Interviewer: How does the starting nanobody sit on its target, the cystatin domain of Arabidopsis thaliana cysteine proteinase inhibitor 7?

Target: GGFSDSKNDWNGGKEIDDIALFAVQEHNRRENAVLELARVLKATEQVVAGKLYRLTLEVIEAGEKKIYEAKVWVKPWMNFKQLQEFKNII

Starting binder: EVQLLESGGGEVQPGGSLRLSCAASGFTDSFGYSSWYRQAPGKQREWVSYITSGGSTQYAESVKGRFTISRDNAKNTLYLQMSSLRAEDTAVYYCAKPDRYYDSSGEPVFRTVWGQGTLVTVKP

Modelled complex:
């Protein structure tokens, strides 16, 4: 799995949580929604101009658990995050 | 036990101002991502604003330029400064904050904690 084996904190845990929360909040902003993050199921990253994170998230939507995939572009030196994709996959 | 308690709602004339507060207690972290939502009678709850852990802010288009979200980490309090209020801003306003905890397997789990709401009424 994407984050399965780094017992040394795949990117510190806290950073991933922050990016996941950003993705859900930004989706809520864009769609006037009330999704609630429940779990980060998977997180992978690739180096671009910054980092592109792909997150698999369990969210609560209208009281039901659903699985979404989010892509978030991050440039830490600019304190920049941008939600690139947020889609239901189950 | 984690709790959020909103205050500051009330009646105000159009064009007026109010400052809402959301006091947090029982959380193990300082404020991270925190949000304001509102719900007008007969309508779905809608997003108003959020502030990120890094202090960046975003607003619904309908309130942009009129509302300001902020926080005071020393007081564990989130604020919503509302100005130039309009009749369509009448709603119960809720703050929301994720609470992070660990399940029996040691995995982080979040739940959203909601306040009880505070009523803002904009009357002619």
């Amino acid at each position: 799995g994407g984050f399965s084996d780094s017992k040394n904190d795949w990117n510190g845990g806290k950073e991933i949580d922050d990016i996941a929360l950003f993705a859900v909040q930004e989706h809520n902003r864009r769609e006037n929604a009330v999704l609630e993050l429940a779990r980060v199921l998977k997180a992978t990253e690739q180096v671009v101009a910054g980092k592109l994170y792909r997150l698999t998230l369990e969210v609560i939507e209208a009281g039901e658990k659903k699985i979404y995939e989010a892509k978030v572009w991050v440039k830490p030196w600019m304190n920049f995050k941008q939600l690139q994709e947020f889609k239901n996959i189950i | 036990e984690v709790q959020l308690l909103e205050s500051g709602g009330g009646e105000v004339q159009p064009g007026g101002s109010l400052r809402l507060s959301c006091a947090a207690s029982g959380f193990t972290d300082s404020f991270g991502y925190s949000s304001w939502y509102r719900q007008a009678p007969g309508k779905q709850r809608e997003w108003v604003s959020y502030i990120t852990s890094g202090g960046s802010t975003q607003y619904a288009e309908s309130v942009k330029g009129r509302f300001t979200i902020s926080r005071d980490n020393a007081k564990n309090t989130l604020y919503l400064q509302m100005s130039s209020l309009r009749a369509e801003d009448t709603a119960v306003y809720y703050c929301a904050k994720p609470d992070r905890y660990y399940d029996s397997s040691g995995e982080p789990v979040f739940r959203t904690v909601w306040g009880q709401g505070t009523l803002v009424t904009v009357k002619p």

Designer: CDR1 and CDR2 cover the target's helical face around Leu21, Phe22 and Gln25. CDR3 spans from target Asp17 to the strand at Glu36 to Arg39, while framework aromatics meet loop residue Val34. Numbering is sequential along each chain. All structures and binding effects here are computed predictions, not measurements.

Interviewer: With that as the reference, what does S105D in CDR3 do?

Designer: It is predicted to be tolerated. Neither serine nor aspartate steadily contacts the target. Two framework hydrogen bonds disappear without evident cost, and the reference stays.

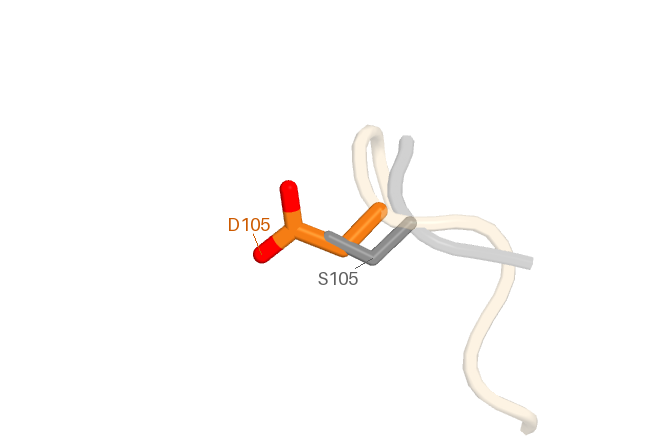
S105D has no target residue near enough to draw; close-ups show old side chains gray, new ones orange and target residues blue. Throughout, dashed lines are the polar contacts of just the one model drawn; a bond that most other predictions lack is treated as absent in the text.

Interviewer: And P108D, in the same loop?

Designer: The modelled interaction gets weaker, so proline stays. It only grazes target Ala38 and Arg39, and aspartate only grazes Arg39, but binder Val109 loses its packing there. Proline's rigidity may help position its neighbours.

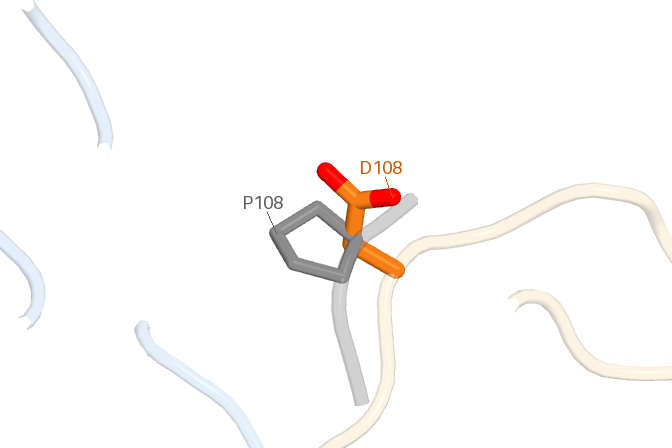
P108D, with no target residue close enough to draw.

Interviewer: What about Y59E in CDR2, with P108Q and F110L in CDR3?

Designer: Together they are predicted to be severely damaging, and are dropped. Beforehand, binder Tyr59 has no steady contact and Pro108 very little, while Phe110 lies against target Asp17, Leu21, Leu37 and Ala38. Afterwards the binder cannot be placed reliably, and no single edit can be blamed.

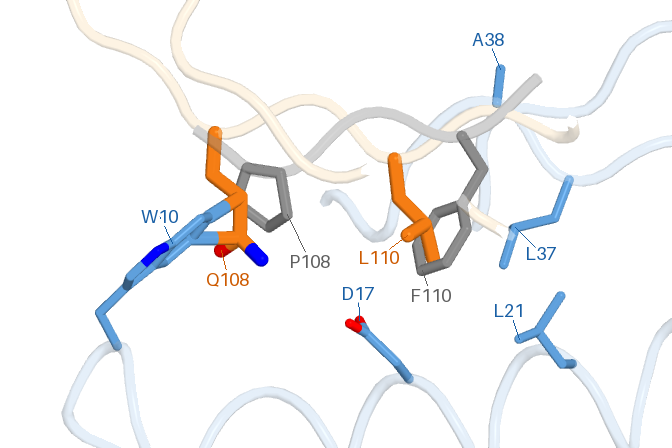
F110L and P108Q, with target Trp10, Asp17, Leu21, Leu37 and Ala38.

Interviewer: How does T52S in CDR2 fare?

Designer: It is predicted to be advantageous, and becomes the reference. Neither residue steadily touches the target, so losing the methyl group presumably acts indirectly. Binder Trp47 replaces Ser35 in hydrogen-bonding to target Gln25 and settles against Asn28, while binder Trp114 gains a hydrogen bond to target Glu36.

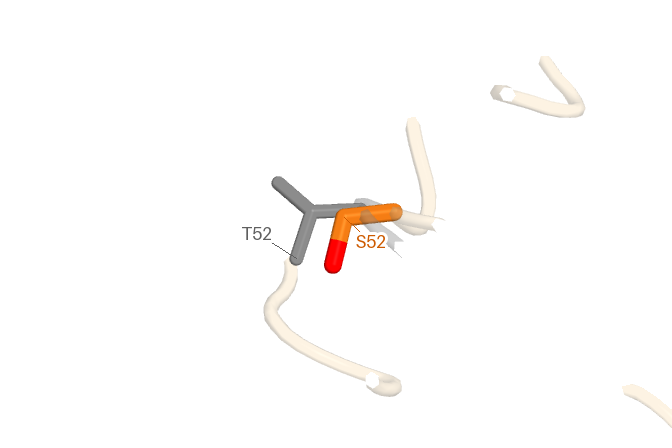
T52S, with no target residue within drawing range.

Interviewer: What happens with Y33W in CDR1, plus D99Y and V109R in CDR3?

Designer: The modelled interaction gets slightly stronger, and all three carry forward. Trp33 keeps tyrosine's packing against target Leu21, Phe22 and Gln25, and hydrogen-bonds to Asp18 in place of binder Ser53. Position 99 has no steady contact either way. Arg109, like valine, rests on target Arg39; it adds a salt bridge to target Glu58, but sits near the positive Arg39 and Lys65. Binder Asp103 loses its bridge to Arg39. This round cannot apportion the credit.

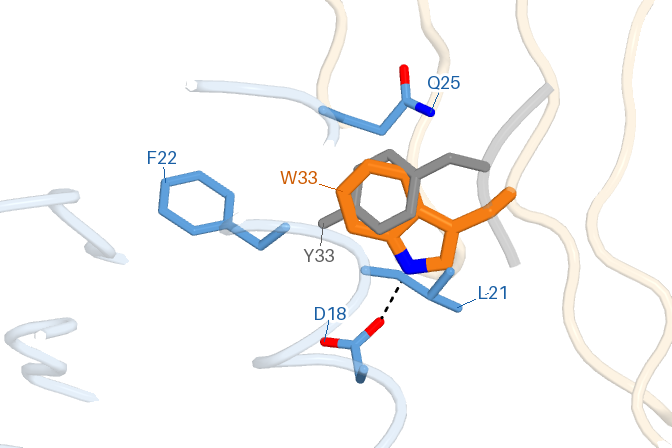
Y33W, with target Asp18, Leu21, Phe22 and Gln25.

Interviewer: And Q58E in CDR2?

Designer: The modelled interaction is about unchanged, so glutamine stays. Both residues lie against target Arg29, but glutamate also approaches target Glu26, so attraction and repulsion may cancel.

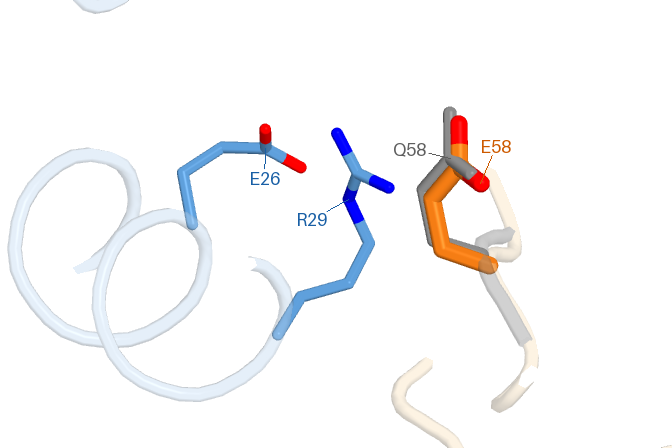
Q58E, with target Glu26 and Arg29.

Interviewer: What does reverting CDR1 with W33Y do?

Designer: It is predicted to be tolerated, and the reference keeps tryptophan. The binder shifts, tyrosine covers the same helical patch, and binder Ser53 regains its hydrogen bond to target Asp18. Either aromatic seems adequate, so tryptophan alone does not clearly explain the earlier gain.

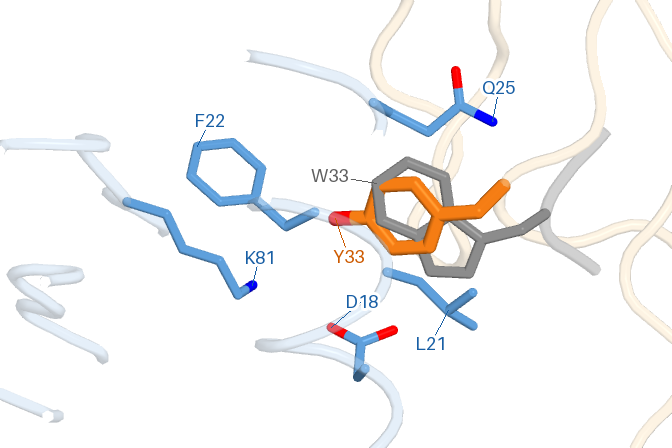
W33Y, with target Asp18, Leu21, Phe22, Gln25 and Lys81.

Interviewer: How about Y102H in CDR3?

Designer: The modelled interaction holds level, and the reference stands. Neither ring has a steady target partner, which may explain the indifference.

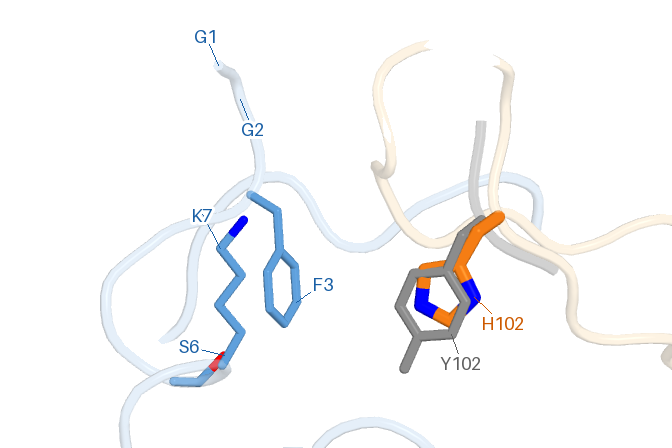
Y102H, with target Gly1, Gly2, Phe3, Ser6 and Lys7.

Interviewer: And F31E and W33Y in CDR1, with P108V in CDR3?

Designer: The combination is predicted to be tolerated, but is not kept. Glu31 loses phenylalanine's packing against target Asp17 and Leu21, Tyr33 still covers the helix, and Val108, like proline, only skims the target. The binder shifts and its Asp29 pairs with target Lys14, possibly compensating. Proline is therefore dispensable here, and rigidity alone may not explain the P108D result.

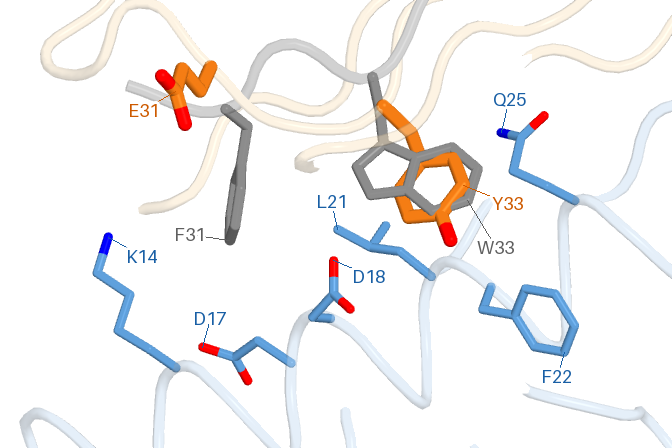
W33Y and F31E, with target Lys14, Asp17, Asp18, Leu21, Phe22 and Gln25.

Interviewer: What does Y102K do?

Designer: It leaves the modelled interaction much the same, and tyrosine stays. In a shifted pose, lysine reaches target Trp10, a contact tyrosine lacks, while binder Arg109 loses its salt bridge.

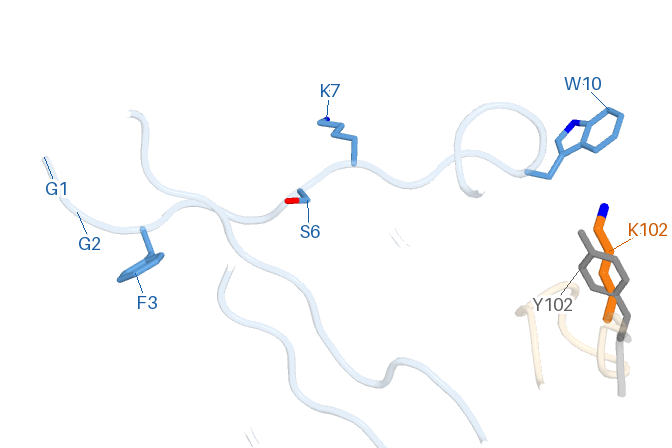
Y102K, with target Phe3, Ser6, Lys7 and Trp10 among the residues drawn.

Interviewer: And R100Y, also in CDR3?

Designer: The modelled interaction gets far weaker, so arginine stays. Arg100 lies against target Asp17 and forms a salt bridge with it; with tyrosine, no dependable binding arrangement emerges. A neutral ring cannot replace that charge pair, which probably anchors the loop.

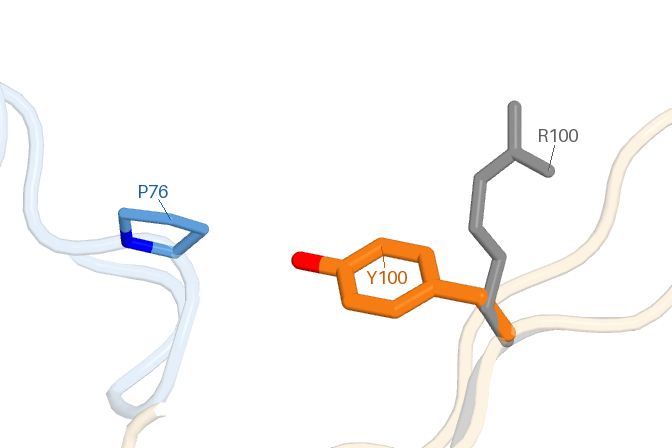
R100Y, with the old binder laid onto the new pose and target Pro76 drawn.

Interviewer: What about Y102E?

Designer: It is predicted to be tolerated, leaving the reference in place. Glutamate, like tyrosine, finds no steady contact. The binder shifts, gaining a salt bridge to target Lys7 and losing the one to target Glu58. Charge at position 102 seems to matter little.

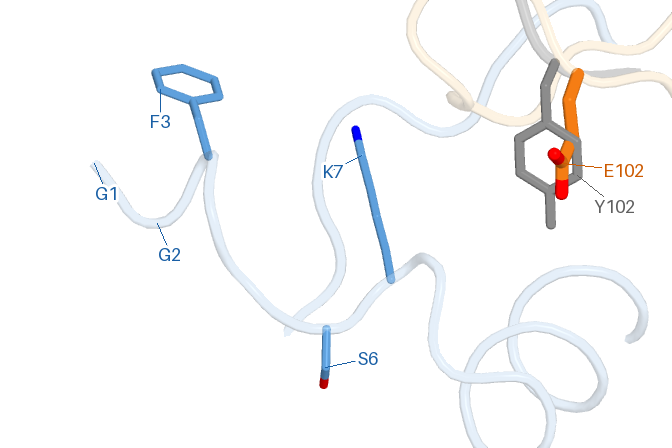
Y102E, with target Gly1, Gly2, Phe3, Ser6 and Lys7.

Interviewer: How do S53A and Q58D in CDR2 fare with F110W in CDR3?

Designer: The modelled interaction hardly changes, and none carries forward. In a shifted pose, Ala53 makes only glancing contact, as serine does. Asp58 adds a salt bridge to target Arg29 but nears the negative Glu26, which loses its hydrogen bond from binder Tyr50. Trp110 keeps phenylalanine's contacts and adds target Trp10 and Leu21. Gains and losses may balance.

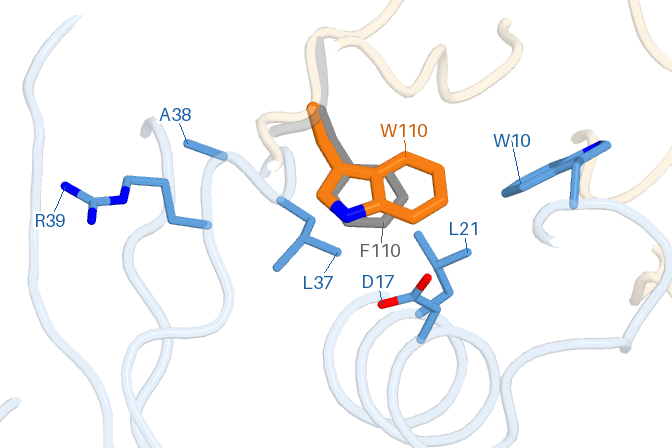
F110W, with target Trp10, Asp17, Leu21, Leu37, Ala38 and Arg39.

Interviewer: And F110L alone?

Designer: It is predicted to be tolerated, though phenylalanine stays. Despite a shift, leucine preserves the packing against target Asp17, Leu37 and Ala38, and the backbone hydrogen bond to Ala38. A ring appears unnecessary. The third round's loss may thus involve the other edits, their combination or that earlier reference.

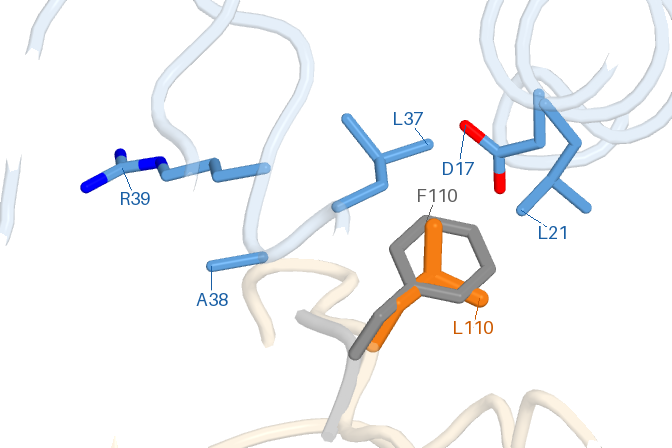
F110L, with target Asp17, Leu21, Leu37, Ala38 and Arg39.

Interviewer: What does S35I in CDR1 do?

Designer: It is predicted to be slightly advantageous, and becomes the reference. Serine only brushes target Gln25, whereas isoleucine packs against it, plausibly filling spare room. Binder Tyr50 loses packing with target Glu26 but keeps its hydrogen bond.

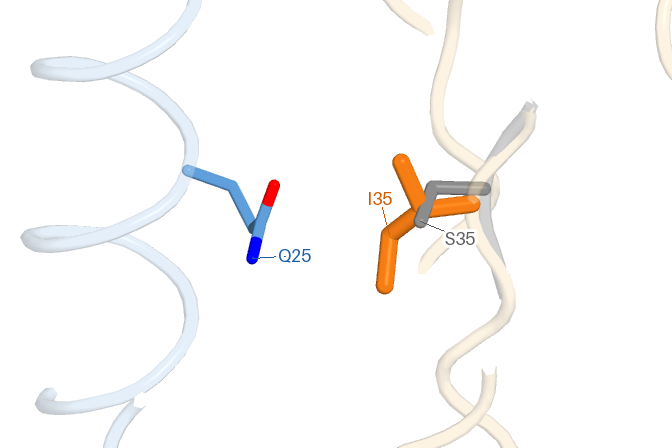
S35I, with target Gln25.

Interviewer: Which variant ranks highest overall?

Designer: The one carrying Y33W, S35I, T52S, D99Y and V109R. Its modelled interaction is far stronger than the starting design's, and its interface is confidently predicted.

Its sequence is: EVQLLESGGGEVQPGGSLRLSCAASGFTDSFGWSIWYRQAPGKQREWVSYISSGGSTQYAESVKGRFTISRDNAKNTLYLQMSSLRAEDTAVYYCAKPYRYYDSSGEPRFRTVWGQGTLVTVKP

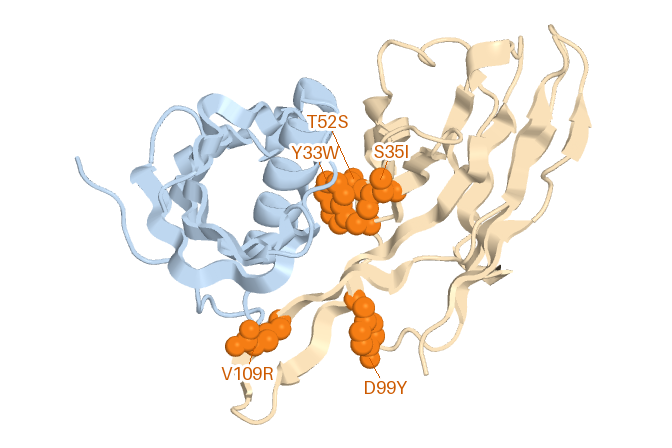
The whole final complex, with the target pale blue, the binder pale orange and side chains that differ from the start as orange spheres.

Interviewer: What does this target want from a binder?

Designer: The predictions most clearly favor arginine at binder position 100, paired with target Asp17. Over the helical face, they favor an aromatic at binder position 33 and, slightly, isoleucine at 35, with serine at 52 apparently helping indirectly. Position 110 suits a sizeable hydrophobic residue whose backbone pairs with target Ala38. Binder Tyr37, Trp47, Tyr50 and Trp114 also supply contacts, though no edit tests them.

Arg109 belongs to a favorable combination, but its salt bridge often disappears without evident cost, and position 102 accepts either charge. The predictions argue against aspartate at 108, against combining Y59E, P108Q and F110L, and strongly against trading Arg100 for tyrosine.